# Mutating an antibody Fv against an archaeal PadR-like regulator

The surface covered here is a pair of strands and the loop that joins them, together with nearby residues from helices and another loop. It belongs to an archaeal transcriptional regulator of the PadR-like family, and the sequence used may be just one domain of the protein. The binder is an antibody Fv with a heavy chain (HC) and a light chain (LC). All structures and outcomes below are model predictions, with no experiment behind them.

Target sequence: MSQLPRELKKGLIELSILGILSRGRKYGLEIIKELDSLSNGFLKIKEGTLYPALHRMEARGLIESEWEIVESGIPRKYYKLTDEGIKKYEEGKKIWKVMVESMNNILGENDE

Starting Fv: VH: EVKLQESGPSLVKPSQTLSLTCSVTGDSSKVKLLSWIRQFPGNRLEYMGFVYYTGSTKYNPSLKSRISITRDTSKNQYYLDLNSVTTEDTAVYYCANNGPDYWGQGTTVTVSS VL: DIELTQSPATLSVTPGNSVSISCRASQSVIQEDGAYYLFWYQQKSHESPRLLIKYGDELNSGIPSRFSGSGSGTDFTLSINSVETEDLAVYFCQQITPNTRTFGGGTKLEIK

Predicted complex (target, then binder):
């Protein structure tokens, strides 16, 4: 993330969050850890980047949150995809496949 | 919905034990954590402690030697015992659900000789 | 542990005007999950407290949209836009950690 232009970073973060939440509800720290591990550090982000993105996505109806009180007495906020969020994810995934193929052709970066 | 109601004596003498009950009616399964909170004259609020639905408790360190929070799940009741009270324990006592989301109406307890 | 300082202690306002109430924590209230464990309550005379704002900025269900929360780290603000006469109350902030839960000293809002 620190190596990406700001414009590209913003688009990647939203789709990445949708992808992570497509497998089940997560709380913020889980999202940060999974972004880091699944991208091998490329999408390592901090709370200051994550939570504004989650707020915008919730305001747009793509995700919703719920609070659960754990045994320590600490409330923990979990996020999950809404029906609209699932649709946005599936559309985004299809567009991503086309974008990768198209950009590989344009940039001359064909592995196959 | 969940309803919380405090009950117990309104007057307790110094050095005695203050014992209060919180009765839960309605959908009691929504109570994951039950807290006791008190409000002193002059509006100051103090968090006293909680019991989690598994039975685990946590207490405010300032009260830990004097406080006990227990429950009876068959009656949907929660109990506060505060030992060795002084006039400084005069307050309105609340029970509250979860974060807290819902507060009882409160019960006024005066500690006086 | 974490001390919460509210200011001002008393605030007087004409209906229709806006006000802000400050809550400053002696330590950051952000947790590992990225949430701000800072809550705002309203207490009208002879009533129990009512939860207004969760987690620094999340409006509780059923609370009028003229109420809002903001802030981060150690500094938080409750804002009331276009104050109404029914907003006469004492307002409290609260923080939650695994070890302690503390309230601010309260701010009395007077209407005139």
């Amino acid at each position: 993330m620190s190596q990406l232009p700001r414009e590209l970073k913003k688009g990647l973060i939203e789709l990445s969050i949708l992808g992570i939440l497509s497998r089940g509800r997560k709380y913020g720290l889980e999202i940060i850890k999974e972004l880091d591990s699944l991208s091998n550090g490329f999408l390592k982000i901090k709370e200051g980047t994550l939570y504004p993105a989650l707020h915008r996505m919730e305001a747009r109806g793509l995700i919703e949150s719920e609070w659960e009180i754990v045994e320590s007495g600490i409330p923990r906020k979990y996020y999950k995809l809404t029906d609209e969020g699932i649709k946005k994810y599936e559309e985004g995934k299809k567009i991503w496949k086309v974008m990768v193929e198209s950009m590989n052709n344009i940039l001359g970066e064909n592995d196959e | 919905e969940v309803k919380l109601q405090e009950s117990g004596p309104s007057l307790v003498k110094p050095s005695q034990t203050l014992s209060l009950t919180c009765s839960v009616t309605g959908d009691s399964s929504k109570v994951k954590l039950l807290s006791w909170i008190r409000q002193f004259p002059g509006n100051r609020l103090e968090y006293m402690g909680f019991v989690y639905y598994t039975g685990s408790t946590k207490y405010n360190p300032s009260l830990k030697s004097r406080i006990s929070i227990t429950r009876d799940t068959s009656k949907n009741q929660y109990y506060l015992d505060l030992n060795s009270v002084t006039t400084e324990d005069t307050a309105v006592y609340y029970c509250a659900n979860n974060g807290p989301d819902y507060w009882g109406q409160g019960t006024t307890v005066t500690v006086s000789s | 542990d974490i001390e919460l300082t509210q200011s001002p202690a008393t605030l007087s306002v004409t209906p229709g005007n806006s006000v802000s109430i400050s809550c400053r924590a002696s330590q950051s209230v952000i947790q590992e999950d990225g949430a701000y464990y800072l809550f705002w309550y309203q207490q009208k005379s002879h009533e129990s407290p009512r939860l207004l704002i969760k987690y620094g900025d999340e409006l509780n269900s059923g609370i009028p949209s003229r109420f809002s929360g903001s802030g981060s780290g150690t500094d938080f603000t409750l804002s009331i836009n276009s104050v109404e006469t029914e907003d006469l109350a004492v307002y409290f902030c609260q923080q939650i950690t695994p070890n302690t839960r503390t309230f601010g000293g309260g701010t009395k809002l007077e209407i005139k």

On the target, the strands and their connecting loop run from Trp67 to Lys77, with Glu71 and Ser72 in the loop. Tyr27, Gly28, Glu47 and Tyr51 complete the site. Antibody residues always carry an HC or LC label and are numbered sequentially along each chain, rather than by an antibody scheme.

Each candidate is built on the incumbent, the best design so far, and compared with it. The first incumbent is the starting Fv, which the model cannot place on the target with confidence.

## Candidate 1: HC Leu33→Lys

HC Leu33→Lys underperforms the incumbent in silico. It puts a flexible, positive side chain in place of a hydrophobic one in CDR-H1. Neither design has a reliable pose, so contacts cannot explain the drop. Leucine stays.

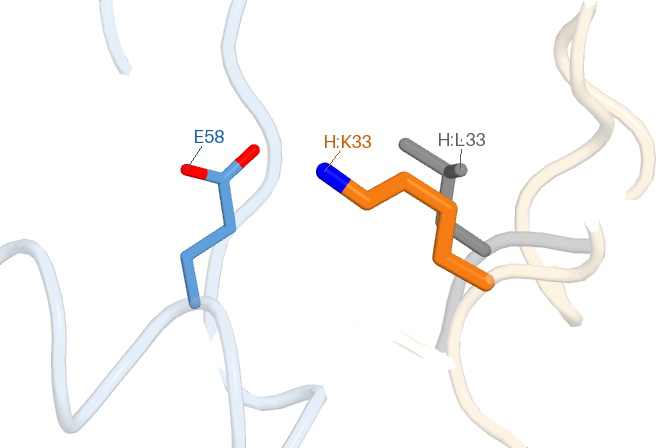
HC Leu33→Lys near target Glu58, with the old binder laid onto the new pose, the old side chain in gray, the new one in orange and target residues in blue. Here and below, any dashes link polar atoms that lie close in one sampled model; only those that persist from model to model count as bonds in the text.

## Candidate 2: LC Tyr55→Asp

With LC Tyr55→Asp, the candidate roughly matches the incumbent in silico. Trading an aromatic ring in CDR-L2 for a short acid leaves the pose unresolved, and the mutation is not kept.

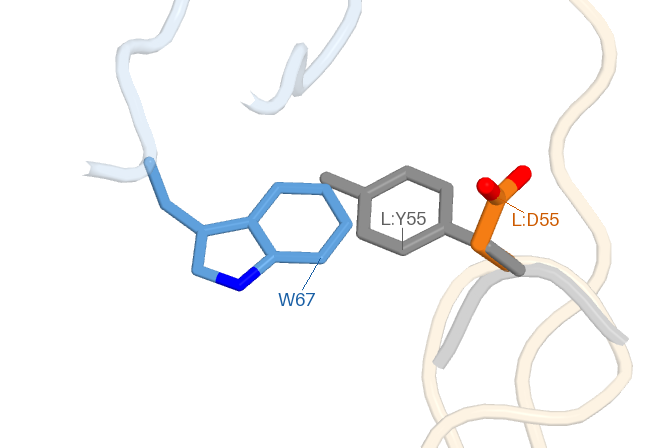
LC Tyr55→Asp near target Trp67, with the old binder laid onto the new pose.

## Candidate 3: HC Ser56→Asp

The CDR-H2 mutation HC Ser56→Asp underperforms in silico. A small neutral side chain becomes negative, but with placement uncertain before and after, no particular interaction can be blamed. The incumbent stands.

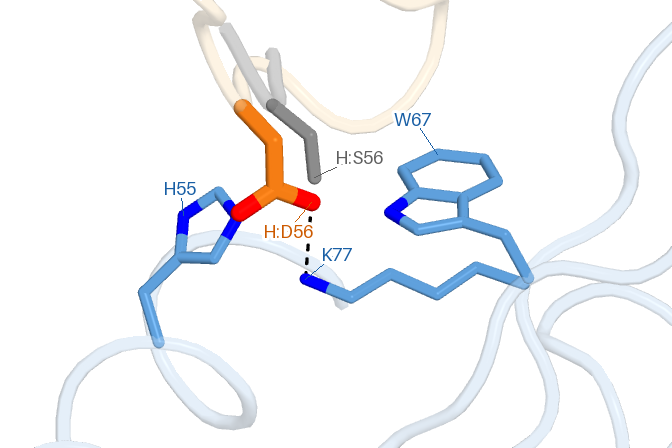
HC Ser56→Asp with target His55, Trp67 and Lys77, the old binder laid onto the new pose.

## Candidate 4: LC Tyr55→Leu

LC Tyr55→Leu performs about level with the incumbent in silico and is set aside. An aliphatic side chain does no more than aspartate to settle the pose, so these two ties say little about what the position would need in a formed interface.

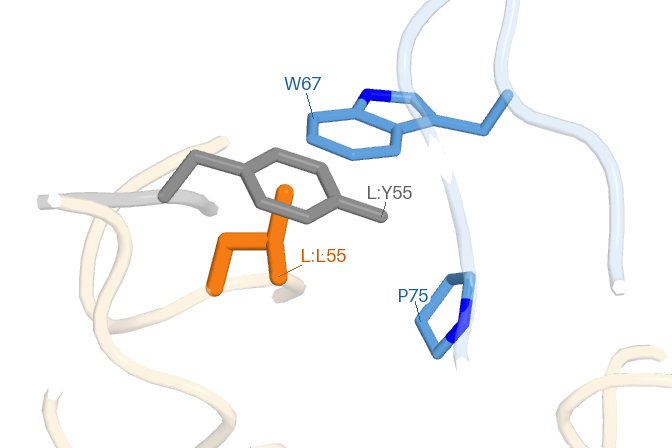
LC Tyr55→Leu with target Trp67 and Pro75.

## Candidate 5: HC Tyr52→Pro + LC Pro98→Tyr

Together, HC Tyr52→Pro + LC Pro98→Tyr underperform in silico. CDR-H2 gains a backbone-constraining proline while CDR-L3 loses one, so either loop could change shape. There is still no dependable pose to interpret, and both mutations are dropped.

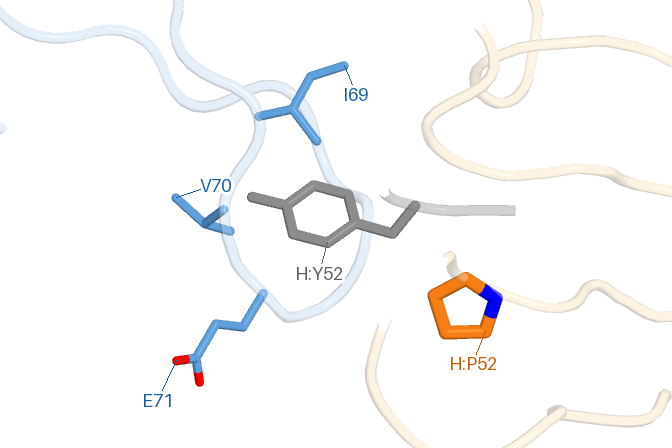
HC Tyr52→Pro with target Ile69, Val70 and Glu71.

## Candidate 6: HC Gly99→Leu + LC Tyr55→Glu

HC Gly99→Leu + LC Tyr55→Glu outperforms the incumbent in silico, and a confident pose appears. HC Leu99, in CDR-H3, rests against target Ile69 and Pro75, while LC Glu55 lies against target Trp67.

Leucine supplies a nonpolar side chain where glycine had none, which plausibly suits those two hydrophobic residues. It may also restrain the loop. Because the mutations arrive together, neither can take the credit alone. Both pass into the new incumbent.

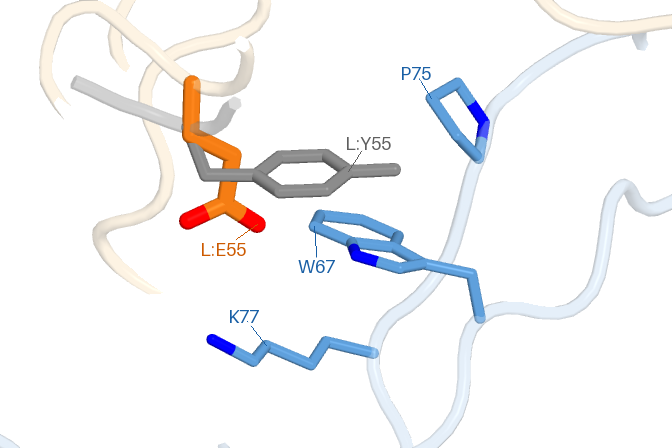
LC Tyr55→Glu with target Trp67, Pro75 and Lys77.

## Candidate 7: HC Ser56→Lys + LC Phe39→Asp

The pair HC Ser56→Lys + LC Phe39→Asp underperforms by a wide margin in silico, and the pose becomes unreliable. In the incumbent, HC Ser56 sits against target Glu71 and hydrogen-bonds to it, while LC Phe39 in CDR-L1 only grazes target Pro75.

Lysine might seem a natural partner for glutamate, but it may be too long for the space serine occupies. Alternatively, aspartate may bring charge into a nonpolar spot. The two effects cannot be separated, and neither mutation is kept.

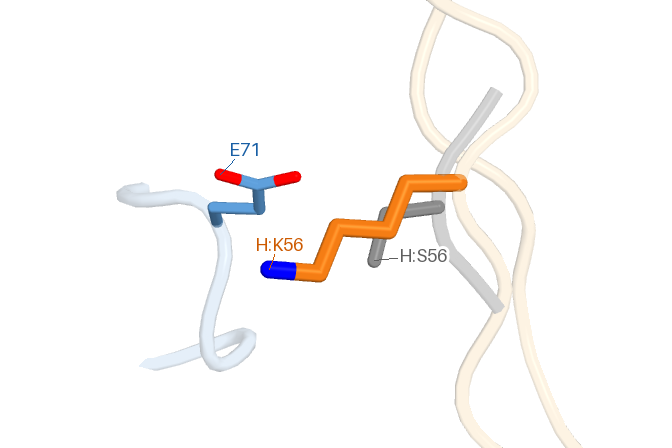
HC Ser56→Lys near target Glu71, with the variant laid onto the earlier design's pose.

## Candidate 8: LC Phe39→Leu

LC Phe39→Leu leaves performance essentially unchanged in silico. The faint contact with target Pro75 goes, and leucine makes no consistent contact of its own. The ring therefore seems dispensable, at least when its replacement is hydrophobic. The incumbent keeps phenylalanine.

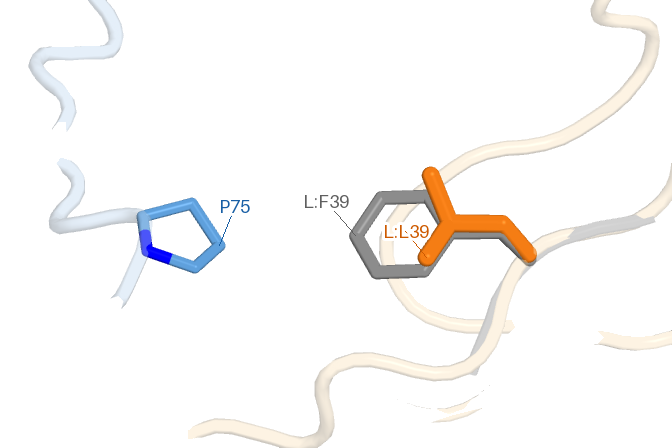
LC Phe39→Leu with target Pro75.

## Candidate 9: HC Phe50→Leu + LC Glu32→Trp

Combining HC Phe50→Leu + LC Glu32→Trp gives a candidate that underperforms heavily in silico. In the incumbent, HC Phe50 in CDR-H2 covers target Ser72 and Gly73, and LC Glu32 in CDR-L1 leans on target Leu29. The candidate can no longer be placed with confidence.

A flat ring can lie close against such small residues, a fit that leucine may not reproduce. Tryptophan may also be too bulky for its site. Either could be responsible, and both are discarded.

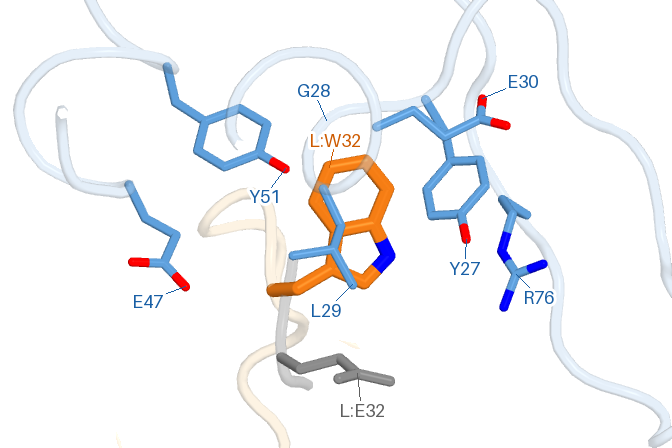
LC Glu32→Trp among target residues including Tyr27, Leu29, Tyr51 and Arg76, with the variant laid onto the earlier design's pose.

## Candidate 10: HC Tyr52→Asp

On its own, HC Tyr52→Asp strongly underperforms in silico. The tyrosine lies along target Ile69, Val70 and Glu71 and hydrogen-bonds to the Ile69 backbone. With aspartate, confidence in the pose is lost. The short acid probably cannot cover that stretch, and it would bring negative charge near target Glu71. Tyrosine is retained.

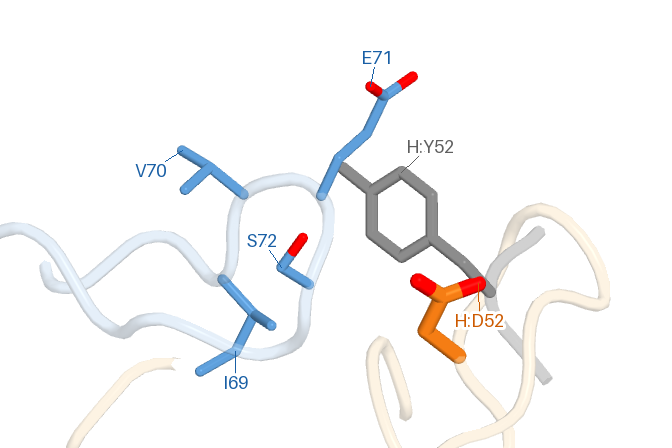
HC Tyr52→Asp with target Ile69, Val70, Glu71 and Ser72.

## Candidate 11: HC Leu33→Val

HC Leu33→Val also underperforms sharply in silico. Leucine contacts target Ile69 and Gly73, whereas the valine variant has no trustworthy pose. Both side chains are hydrophobic, so reach and shape seem to matter: valine is shorter and branches next to the backbone. The incumbent is unchanged.

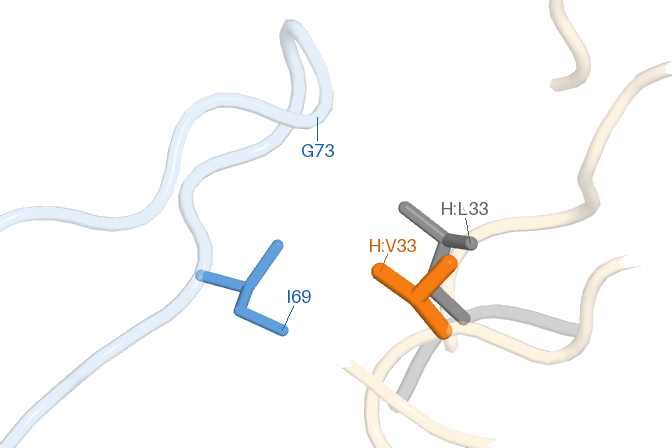
HC Leu33→Val with target Ile69 and Gly73.

## Candidate 12: LC Asp33→Gly

The CDR-L1 mutation LC Asp33→Gly outperforms the incumbent in silico. Aspartate brushes target Leu29 and Tyr51, and glycine just as lightly brushes target Glu47 and Tyr51. These marginal contacts do not explain the gain. Removing an acid near target Glu47 may help, as may glycine's extra backbone freedom. LC Gly33 is carried forward.

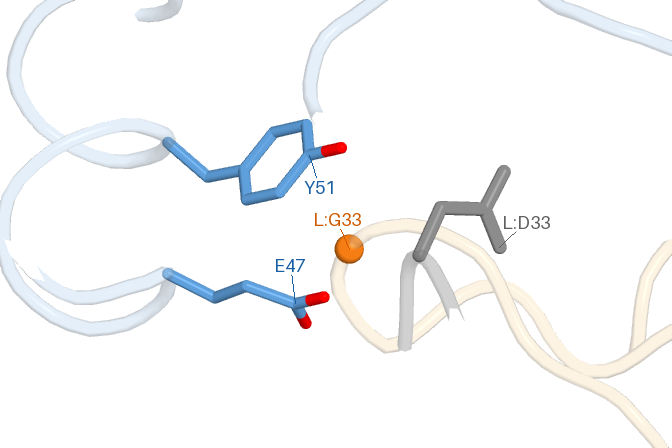
LC Asp33→Gly with target Glu47 and Tyr51, the old binder laid onto the new pose.

## Candidate 13: HC Leu33→Glu

Against the updated incumbent, HC Leu33→Glu underperforms in silico. Glutamate still reaches target Ile69 but loses Gly73. The disturbance spreads, as HC Phe50 leaves target Ser72 and HC Tyr52 loses both its packing and its hydrogen bond with target Ile69.

HC Thr54 gains a hydrogen bond to target Glu71. HC Lys32 gains a salt bridge with target Glu68, though it also approaches the like-charged target Arg25. These polar gains apparently fail to replace the close fit around leucine, and the mutation is dropped.

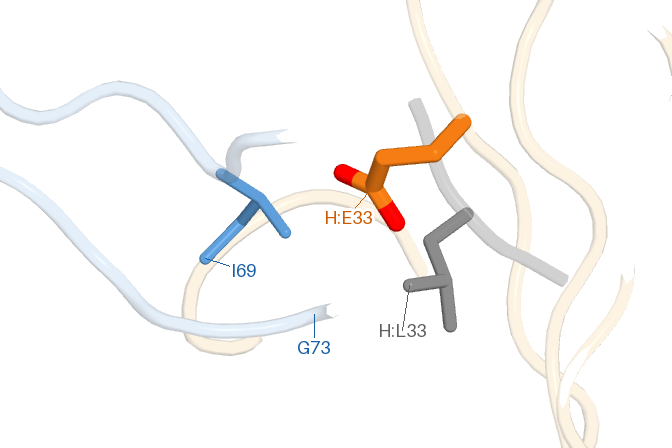
HC Leu33→Glu with target Ile69 and Gly73.

## Candidate 14: LC Glu32→Phe

LC Glu32→Phe underperforms substantially in silico. In this incumbent, the glutamate only skims target Tyr27, Gly28, Tyr51, Pro75, Arg76 and Lys77. Phenylalanine settles more firmly against target Tyr27, Leu29 and Arg76. Elsewhere, HC Thr54 gains a hydrogen bond to target Glu71, and LC Glu58 a salt bridge with target Lys77.

CDR-L3, however, loses ground: LC Ile96 comes off target Ile74, and LC Asn99 loses its backbone hydrogen bond with target Ser72. The ring may gain local contact by shifting the Fv, and it also removes a negative charge beside two basic residues. Glutamate stays.

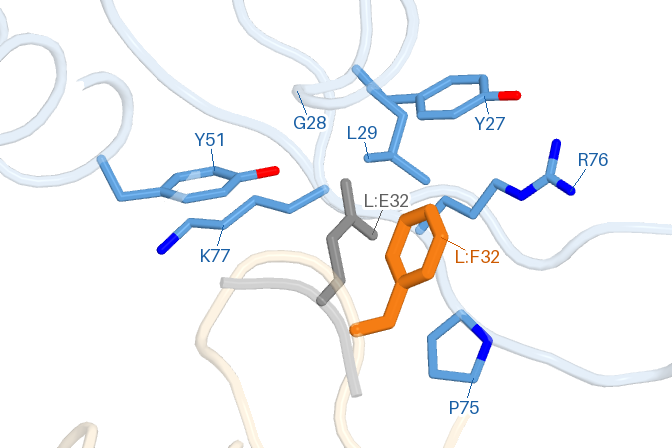
LC Glu32→Phe among target residues including Tyr27, Leu29, Arg76 and Lys77.

## Candidate 15: HC Phe50→Ser + LC Pro98→Ser

With HC Phe50→Ser + LC Pro98→Ser, the design underperforms severely in silico and its placement becomes uncertain. HC Phe50 covers target Ser72 and Gly73 in the incumbent, and LC Pro98 contacts target Ile74. Two serines probably offer too little nonpolar surface for this stretch, although the share of each is unknown. Neither is adopted.

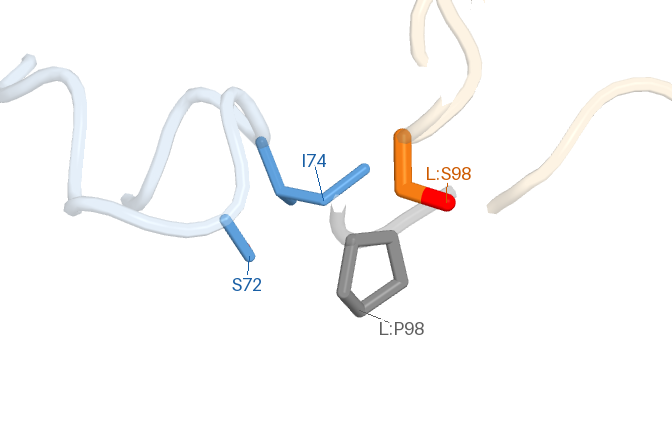
LC Pro98→Ser with target Ser72 and Ile74.

## Candidate 16: HC Leu33→Gly + LC Phe39→Asp

HC Leu33→Gly + LC Phe39→Asp markedly underperforms in silico, again without a reliable pose. Glycine removes the side chain that meets target Ile69 and Gly73, and aspartate replaces a ring at the edge of target Pro75. The result agrees with the other losses at HC position 33, but LC Asp39 has never been tried alone and could contribute. The incumbent holds.

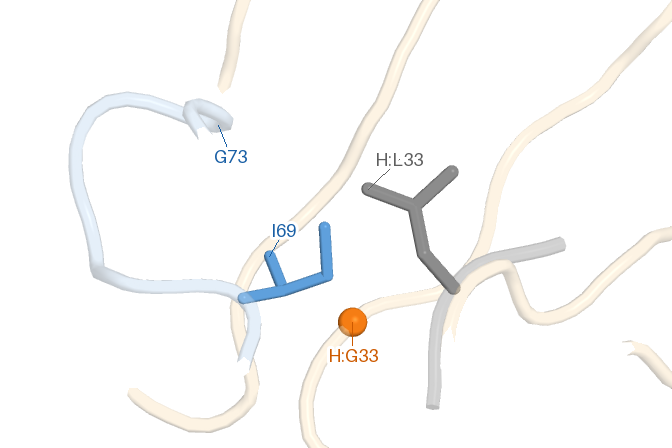
HC Leu33→Gly with target Ile69 and Gly73.

## Candidate 17: LC Glu55→Tyr

LC Glu55→Tyr, which restores the starting residue, outperforms the incumbent by a large margin in silico. Glutamate contacts only target Trp67, whereas tyrosine spans Trp67 and Pro75. Aromatic rings pair well with both tryptophan and proline, which probably explains the better fit. LC Glu32 also comes to rest against target Arg76, and HC Thr54 gains a hydrogen bond to target Glu71.

The earlier ties at this position came before any pose was established, which may have hidden the ring's value. The result also suggests, without isolating it, that HC Leu99 drove the gain in candidate 6. This design becomes the incumbent.

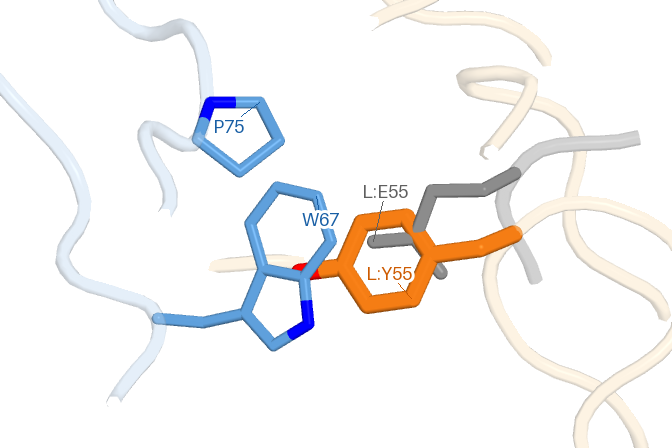
LC Glu55→Tyr with target Trp67 and Pro75.

## Candidate 18: LC Glu32→Trp

Tried alone, LC Glu32→Trp greatly underperforms in silico. In the incumbent, the glutamate lies against target Arg76, forms a salt bridge with it and hydrogen-bonds to the backbone of target Lys77. Tryptophan cannot make that salt bridge, and the model loses confidence in the pose. As with phenylalanine, a bulky neutral ring seems a poor substitute for the acid, and it is not kept.

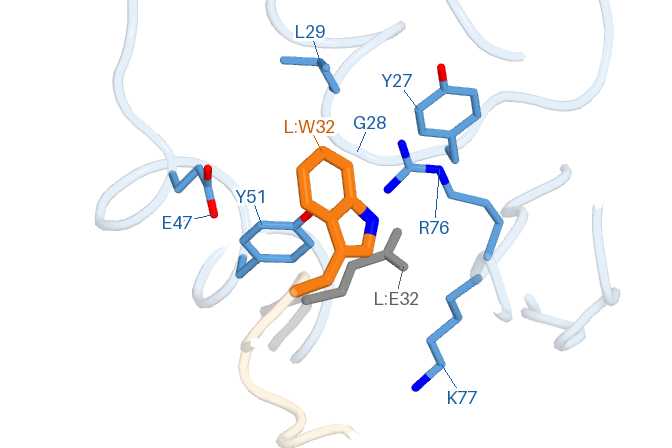
LC Glu32→Trp among target residues including Tyr27, Arg76 and Lys77, with the variant laid onto the earlier design's pose.

## The final design

Candidate 17 is the best overall. It far outperforms the starting Fv in silico and has a confident predicted interface. It differs from the start only by HC Gly99→Leu + LC Asp33→Gly, since LC position 55 has returned to tyrosine.

Final Fv: VH: EVKLQESGPSLVKPSQTLSLTCSVTGDSSKVKLLSWIRQFPGNRLEYMGFVYYTGSTKYNPSLKSRISITRDTSKNQYYLDLNSVTTEDTAVYYCANNLPDYWGQGTTVTVSS VL: DIELTQSPATLSVTPGNSVSISCRASQSVIQEGGAYYLFWYQQKSHESPRLLIKYGDELNSGIPSRFSGSGSGTDFTLSINSVETEDLAVYFCQQITPNTRTFGGGTKLEIK

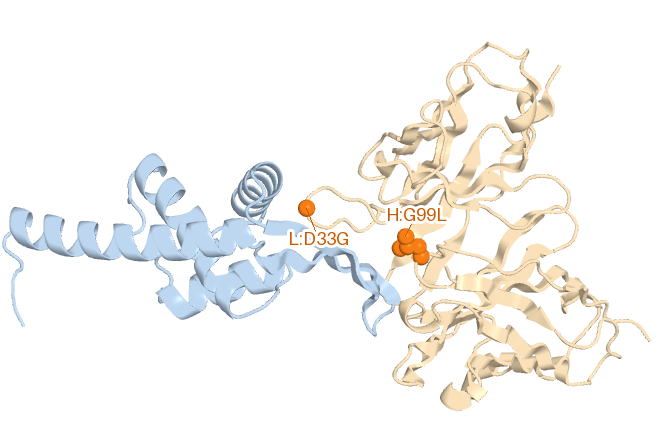
The whole final complex, with the target in pale blue, the binder in pale orange and the side chains that differ from the start as orange spheres.

## What the predictions favor

The predictions favor close, largely nonpolar cover of the target's two strands and the loop between them. On the heavy chain, that means leucine at HC 33 against target Ile69 and Gly73, and tyrosine at HC 52 along target Ile69 to Glu71, with a hydrogen bond to the backbone. HC Phe50 over target Ser72 and Gly73, and HC Leu99 on target Pro75, add to this cover, though neither was varied alone.

On the light chain, the modelled preference is for an aromatic ring at LC 55, across target Trp67 and Pro75. LC Tyr37 contacts the same residues and target Ile74, and hydrogen-bonds to the Pro75 backbone, but was never mutated. LC Ile96 and LC Pro98 also cover target Ile74.

Polar partners complete the predicted interface: LC Glu32 with target Arg76 and the Lys77 backbone, HC Thr54 with target Glu71, and LC Arg101 with the backbone of target Gly73. Glycine is favored over aspartate at LC 33, while LC 39 accepts either phenylalanine or leucine.

The predictions argue against shortening or charging HC Leu33, putting a short acid in place of HC Tyr52, or placing a large aromatic at LC 32. They also give little reward for new contacts that come at the cost of the fit along target Ile69 to Ile74.